# Substitutions in a minibinder against a minor capsid protein

The target is the minor capsid protein from Eubacteriales, or possibly one domain of it.

Target sequence: MRIRYKHKLFVRSYKVGYVKSETGAVTESLETGSFFYASLHPIDQRRWRDYATLRPIERHMIIPEGFPDVIQGDKLQMKGDRRMFRVTEARKYPSHMEIEVEVQP

Starting binder: SGGSSSEKEKKKLKRVMSELFDLSNEADEYEEKYGYNVEIVRDLMKRLDVLMHMIPKGKGIDAENGKRTAERLKKRLKAIKAQ

The two are predicted to dock like this:
């Protein structure tokens, strides 16, 4: 069952950096960013807009409280979900923000 | 060393918030996997109370979010304990 979405979710964001190992390999590093509450809108709002190559990717729209410092390329983790999400778009409007994310492997 | 005292305070709050985030996830996992265990719930509530006291009072949106998060988790743990 059920209802793990009836309250706003507690979200932890990350800024993505890169580190180079002693061998020269480049890997991602995550630095804790902001914490905020947000409503999570399930994927039923995903619409395919054209007939070209469609890729079903799990995506969500997140409406945070306030204006957290979140931009495209950041990553998010929602309380209770072990998956990491990448921010694909962060739109600021006069009264609110909309953050689109997609799940990462 | 240079960081302002405000920046040091922000870093401490980030640490507390991250621990609170992790504690909240631990509570979710406990509830899903084990059902109600009074001793574990009491331990979680004790650890939560410590974190709540580390959140600065009256310090903007981050502290307010911390208090809100802690209160929500506390209510949830109390509800679990009452069952």
């Amino acid at each position: 069952m059920r209802i793990r979405y009836k309250h706003k979710l507690f979200v932890r964001s990350y800024k993505v950096g890169y580190v180079k190992s002693e061998t020269g390999a480049v890997t991602e590093s995550l630095e804790t960013g902001s914490f905020f509450y947000a409503s999570l809108h399930p994927i039923d709002q995903r619409r395919w807009r054209d007939y070209a190559t469609l890729r079903p990717i799990e995506r969500h729209m997140i409406i945070p409280e306030g204006f957290p410092d979140v931009i495209q390329g950041d990553k998010l983790q929602m309380k209770g979900d072990r998956r990491m999400f990448r921010v694909t778009e962060a739109r600021k409007y006069p009264s609110h923000m909309e953050i689109e994310v997609e799940v990462q492997p | 060393s240079g960081g302002s005292s405000s920046e040091k305070e922000k870093k401490k709050l980030k640490r507390v918030m991250s621990e609170l985030f992790d504690l909240s996830n631990e509570a979710d996992e406990y509830e899903e996997k084990y059902g109600y265990n009074v001793e574990i719930v009491r331990d979680l509530m004790k650890r939560l109370d410590v974190l709540m006291h580390m959140i600065p009072k009256g310090k903007g949106i981050d502290a307010e979010n911390g208090k809100r998060t802690a209160e929500r988790l506390k209510k949830r743990l109390k509800a679990i304990k009452a069952q």

All structures and binding effects here are a prediction model's presumably reasonable estimates, and none is measured.

## Asp22Tyr

Problem: Asp22, in the binder's first helix, forms a salt bridge with target Arg12. What happens with tyrosine there?

Solution: Predicted affinity falls sharply, and no reliable binding arrangement emerges. Neutral tyrosine probably cannot replace the charge pairing. The starting binder remains the parent sequence.

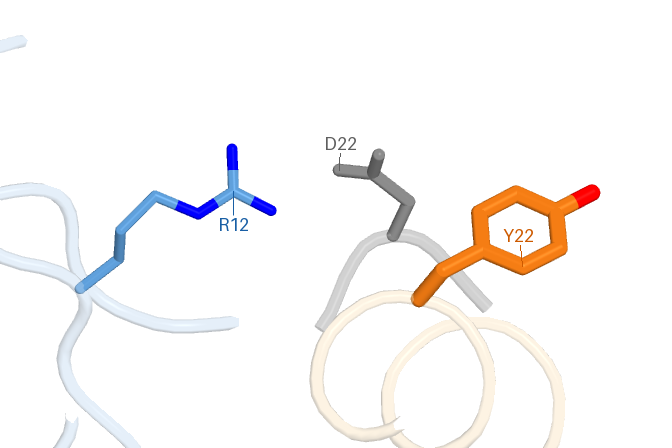
Asp22Tyr beside target Arg12, with the old side chain gray, the new one orange and target residues blue. Only one of the repeated predictions is pictured each time, with dashes for its possible hydrogen bonds; some don't hold up in repeat predictions, and the text doesn't count them.

## Ser24Ala

Problem: Ser24, also in helix 1, rests against target Lys79 and hydrogen-bonds to it. How does alanine compare?

Solution: The calculation strongly disfavors it and cannot place the binder with confidence. Alanine may offer Lys79 too little contact. Ser24 stays.

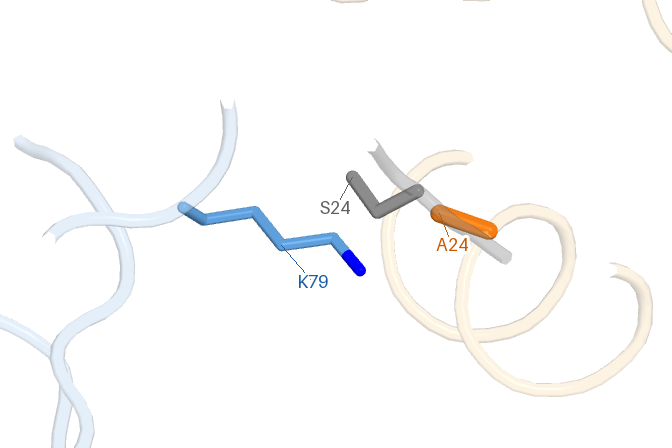
Ser24Ala beside target Lys79.

## Met45Glu

Problem: Met45, in binder helix 2, has no lasting contact with the target. Does a negative charge here matter?

Solution: Computed binding is about unchanged. Glutamate also finds no steady partner, presumably because it lies outside the interface. Binder Ser24 loses its hydrogen bond to target Lys79 at no evident cost. Met45 is kept.

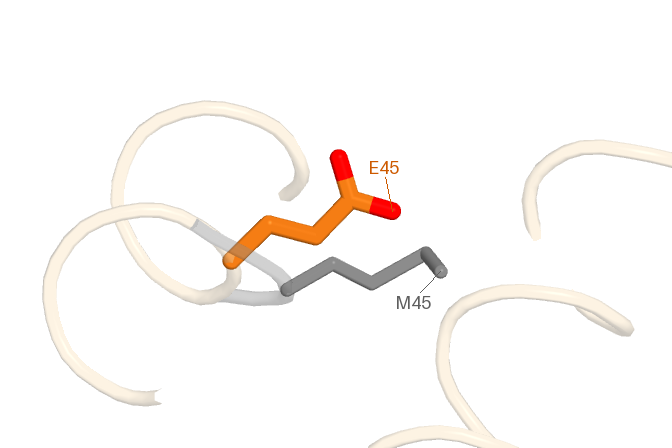
Met45Glu, with no target residue near enough to draw.

## Arg68Ile

Problem: Arg68, in binder helix 3, lies against target Tyr37 and forms a salt bridge with target Glu65. What does isoleucine do?

Solution: The prediction comes out roughly level. Ile68 keeps neither contact, and the binder shifts. Its Met52 reaches target Phe10 and its Ser18 gains a backbone hydrogen bond with target Arg12, while Ser18 and Thr69 give up other contacts. Gains may offset losses. Arg68 stays.

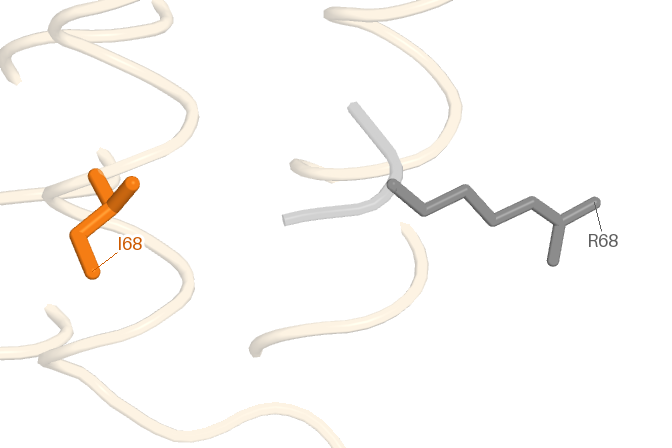
Arg68Ile, with the old binder laid onto the new pose and no target residue near enough to draw.

## Thr69Ala

Problem: Thr69, in helix 3, touches target Phe10 and hydrogen-bonds to target Tyr37 through both backbone and side chain. What follows from trimming it to alanine?

Solution: Predicted affinity rises. Ala69 keeps the Phe10 contact and the backbone bond, although the side-chain bond goes, as does binder Ser24's bond to target Lys79. A small nonpolar group probably fits more easily beside these aromatic rings. Thr69Ala enters the parent sequence.

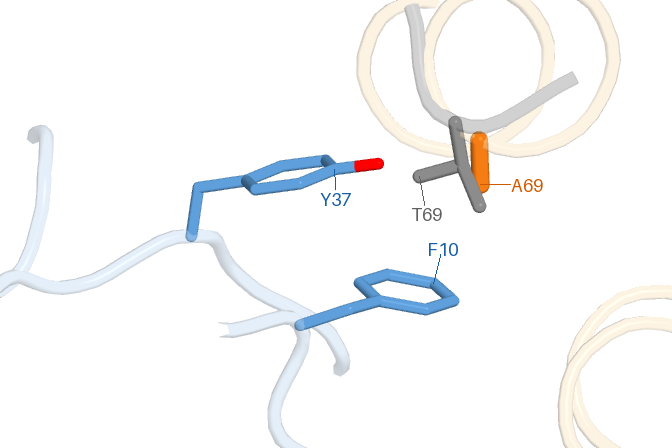
Thr69Ala with target Phe10 and Tyr37.

## Phe21His

Problem: Phe21, in helix 1, nestles among target Phe10, Val11, Arg12, Phe35, Gln77, Met78 and Lys79. Can histidine take its place?

Solution: The variant comes out far behind in the prediction, with no dependable pose. A smaller, polar ring probably suits this largely nonpolar pocket poorly. Phe21 stays.

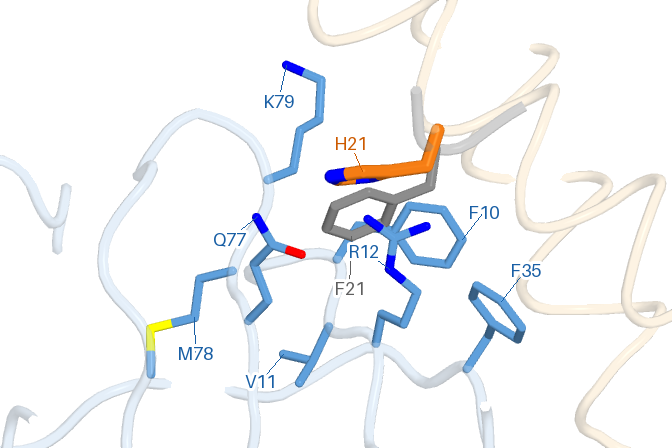
Phe21His laid onto the parent's pose, among target residues including Phe10, Phe35 and Met78.

## Ser24Ile

Problem: Binder Ser24 now touches target Lys79 without a hydrogen bond. How does isoleucine fare?

Solution: Predicted affinity holds about steady. Ile24 touches target Phe10 as well as Lys79, and binder Ser18 and Asp62 gain hydrogen bonds to the target. Taken with alanine on the earlier parent, this suggests that contact with Lys79 matters more than a hydroxyl. The substitution is not carried forward.

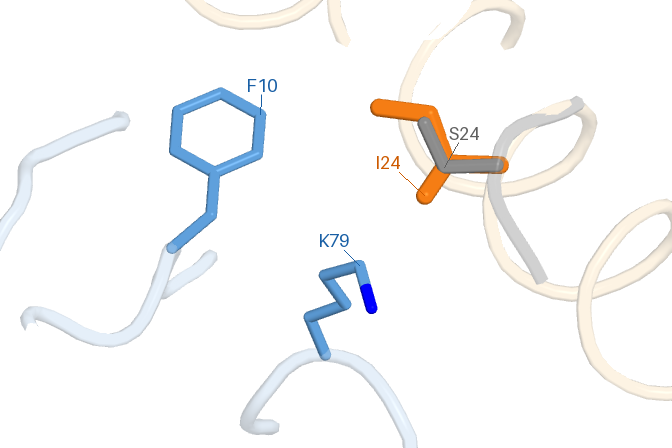
Ser24Ile with target Phe10 and Lys79.

## Phe21Trp

Problem: Binder Phe21 sits in the pocket around target Phe10 and Met78. What does a larger aromatic ring bring?

Solution: Computed binding goes down. Tryptophan reaches the same residues, but binder Asp22 loses its salt bridge to target Arg12, and binder Ser24 leaves target Lys79. The extra bulk may displace these neighbors. Phenylalanine is retained.

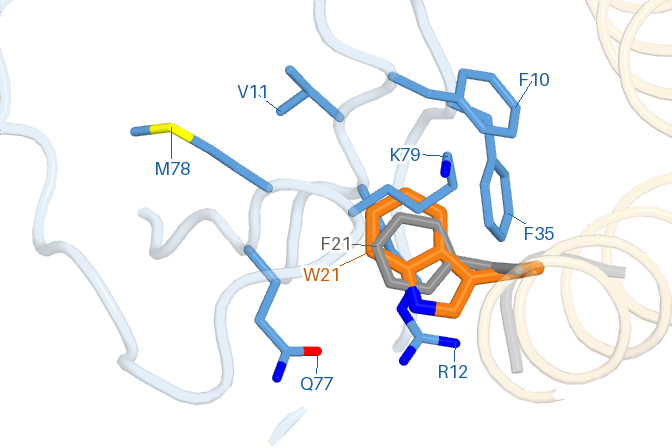
Phe21Trp among target residues including Phe10, Arg12 and Lys79.

## Arg68Trp

Problem: Binder Arg68 still engages target Tyr37 and Glu65. What if it becomes tryptophan?

Solution: This variant is heavily disfavored by the calculation. Trp68 meets Tyr37 but makes no salt bridge. That loss alone is an incomplete explanation, since isoleucine gives up the bridge without penalty on the earlier parent. Arg68 remains.

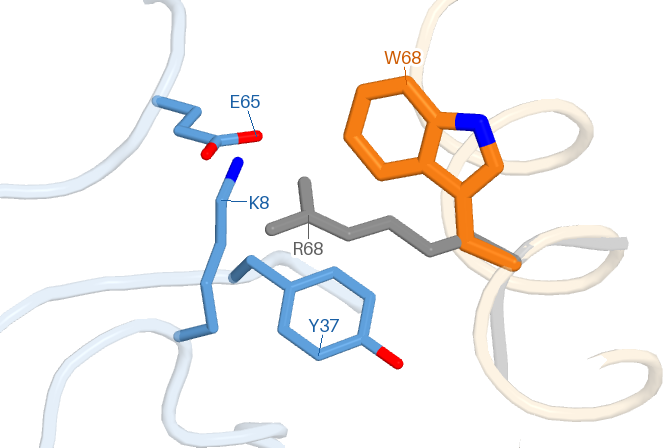
Arg68Trp with target Lys8, Tyr37 and Glu65.

## Phe21Met

Problem: The binder's Phe21 ring lies among target Phe10, Phe35 and their neighbors. How does a flexible nonpolar chain compare?

Solution: Predicted affinity falls steeply. Methionine keeps most of the contacts but misses target Val11 and Phe35, so it probably fills the pocket less fully than a flat ring. The parent sequence stands.

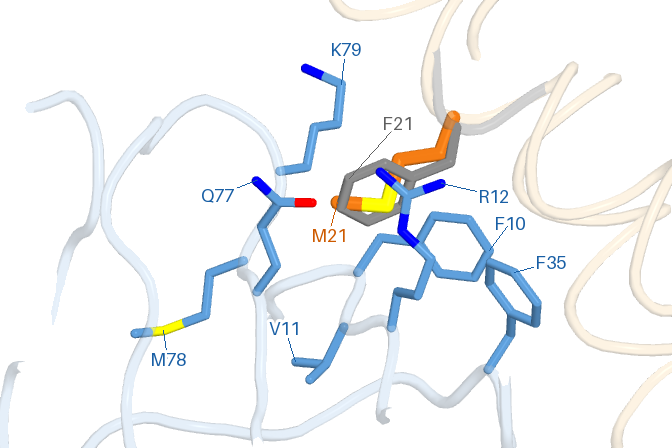
Phe21Met among target residues including Phe10, Val11 and Phe35.

## Asp22Tyr with Ala69 in place

Problem: Binder Asp22 still pairs with target Arg12. How does tyrosine fare now that the parent sequence carries Ala69?

Solution: Computed binding again goes far down, and the binder's placement is uncertain. The same result on both parents supports a need for the charge pair. Asp22 is kept.

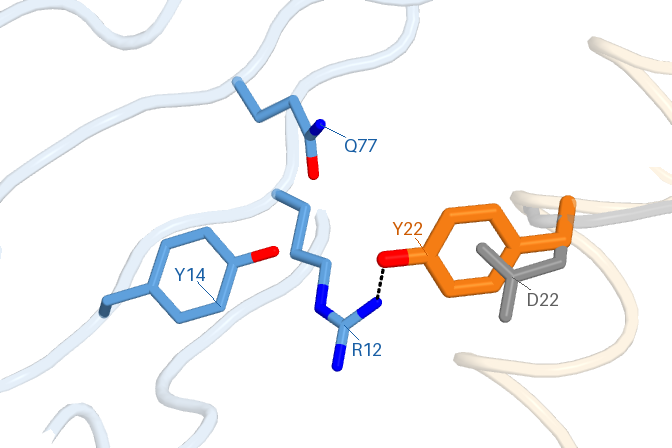
Asp22Tyr with target Arg12, Tyr14 and Gln77.

## Phe21Leu

Problem: Leucine is nonpolar and branched. Can it stand in for binder Phe21 against target Phe10, Phe35 and the rest of the pocket?

Solution: The prediction puts it far behind and yields no trustworthy complex. Leucine probably lacks the ring's reach and flat face. Phe21 remains.

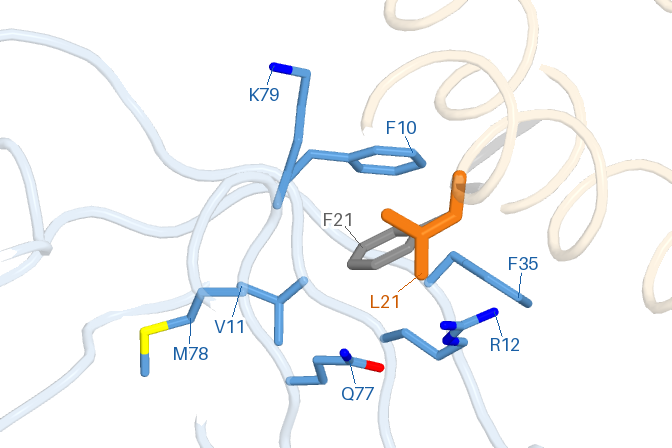
Phe21Leu laid onto the parent's pose, among target residues including Phe10 and Phe35.

## Arg72Tyr

Problem: Arg72, in binder helix 3, leans on target Tyr37. What happens when it too becomes tyrosine?

Solution: The substitution is disfavored by the calculation. Tyr72 makes no persistent target contact, perhaps because a rigid ring cannot follow arginine's flexible path to Tyr37. Arg72 stays.

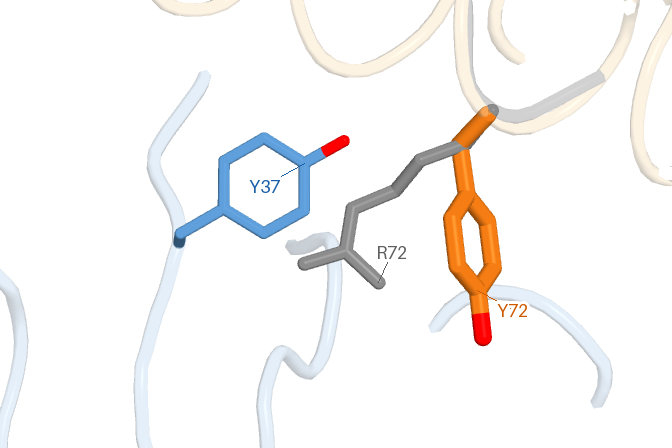
Arg72Tyr with target Tyr37.

## Phe21Tyr

Problem: Binder Phe21's contacts include the target stretch from Gln77 to Lys79. What does adding a hydroxyl to the ring do?

Solution: Predicted affinity falls a long way, even though Tyr21 hydrogen-bonds to the backbone of that stretch and binder Ser24 regains its bond to target Lys79. These bonds may not repay the cost of stripping water from the hydroxyl. The parent sequence is unchanged.

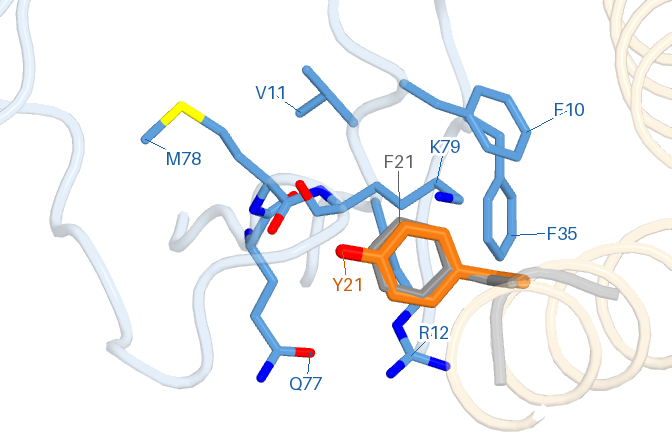
Phe21Tyr among target residues including Gln77, Met78 and Lys79.

## Arg68Lys

Problem: Binder Arg68 contacts target Tyr37 and Glu65. How does lysine, with the same charge, perform?

Solution: It comes out far behind in the prediction. Lysine keeps both the Tyr37 contact and the Glu65 salt bridge, so the contacts do not explain the result. Arginine is retained.

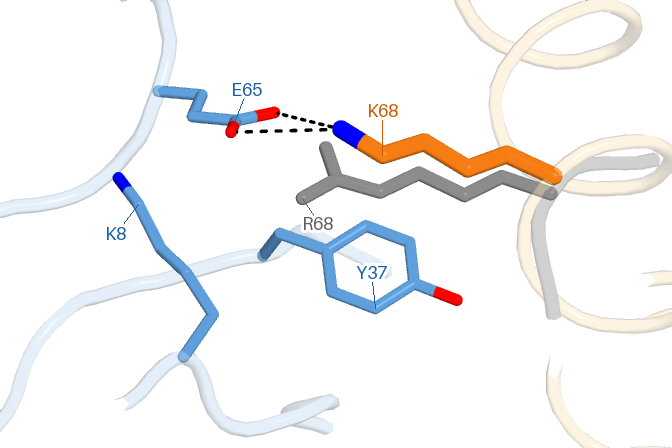
Arg68Lys with target Lys8, Tyr37 and Glu65.

## Ser18Trp

Problem: Ser18, in binder helix 1, only grazes target Arg12, Thr32 and Phe35. What comes of a much larger side chain?

Solution: Computed binding goes down sharply, with no convincing docked arrangement. There is probably too little room for tryptophan between helix and target. Ser18 stays.

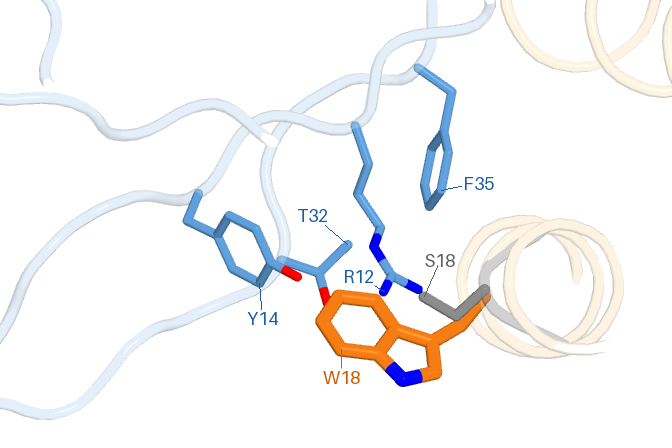
Ser18Trp with target Arg12, Tyr14, Thr32 and Phe35.

## Phe21Val

Problem: Binder Phe21 spans the pocket from target Phe10 to Lys79. How does compact valine do?

Solution: The calculation strongly disfavors it and leaves the pose in doubt. Valine is probably too short to fill the pocket, and its branching is generally less suited to helices. Phe21 is kept.

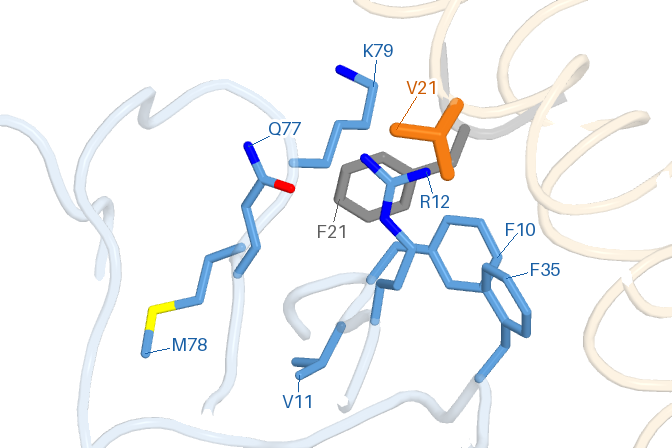
Phe21Val laid onto the parent's pose, among target residues including Phe10 and Lys79.

## Met17Leu

Problem: Met17, in binder helix 1, lies against target Phe10 and Phe35. What does leucine change?

Solution: The variant comes out ahead in the prediction. Leu17 touches only Phe35, which binder Phe21 now leaves. Meanwhile, binder Lys14 settles against target Thr32, and binder Ser18 gains a backbone hydrogen bond with target Arg12. The shorter side chain may let the helix seat better. Met17Leu joins Thr69Ala in the parent sequence.

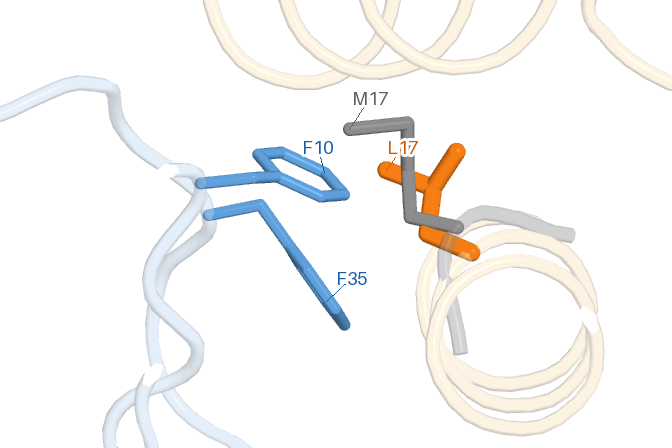
Met17Leu with target Phe10 and Phe35.

## Asp62Gln

Problem: Asp62, in binder helix 3, hydrogen-bonds to the backbone of target Phe35. What happens with the longer, neutral glutamine?

Solution: Computed binding goes up. Gln62 keeps that bond and also rests against target Ser34. Binder Ser18 trades a hydrogen bond to target Thr32 for one to Arg12, and binder Phe21 regains target Phe35. A neutral amide with more reach may sit more comfortably along this strand. The substitution is carried forward.

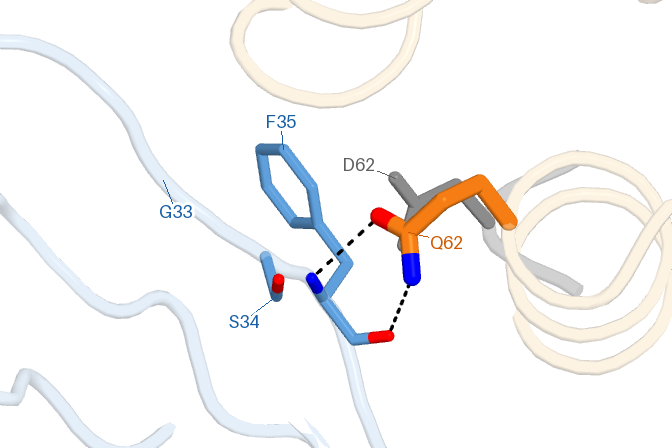
Asp62Gln with target Gly33, Ser34 and Phe35.

## Met17Leu, Asp62Gln and Thr69Ala together

The best design combines these substitutions and comes out far ahead of the starting binder in the prediction, with a confidently modelled interface.

Final binder: SGGSSSEKEKKKLKRVLSELFDLSNEADEYEEKYGYNVEIVRDLMKRLDVLMHMIPKGKGIQAENGKRAAERLKKRLKAIKAQ

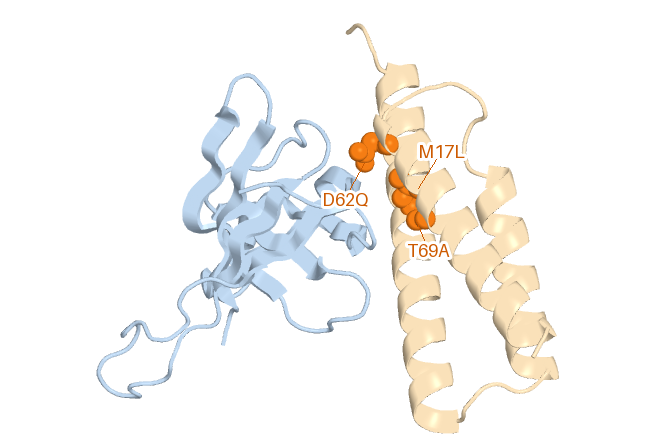
The final complex, with the target pale blue, the binder pale orange and side chains that differ from the start as orange spheres.

## What this target wants from a binder

The predictions favor an interface carried by binder helices 1 and 3, centered on phenylalanine at position 21 in the pocket around target Phe10, Phe35 and Met78. Every replacement tried there, whether smaller, larger or more polar, lowers predicted affinity. Nearby, the calculation favors leucine at 17, a small residue at 18 and aspartate at 22 to pair with target Arg12. Position 24 accepts serine or isoleucine against target Lys79. Binder Asp28 and Glu29 add modelled salt bridges to target Lys79 and Arg82, though no variant tests them.

On helix 3, the predictions favor glutamine at 62 along the target's Ser34 and Phe35, alanine at 69, and arginines at 68 and 72 beside target Tyr37. Isoleucine is tolerated at 68 in the starting binder, with a shifted pose.

They argue against tryptophan at 18, tyrosine at 22 or 72, alanine at 24, and lysine or tryptophan at 68. They also argue against a polar group at 21, even one that adds hydrogen bonds.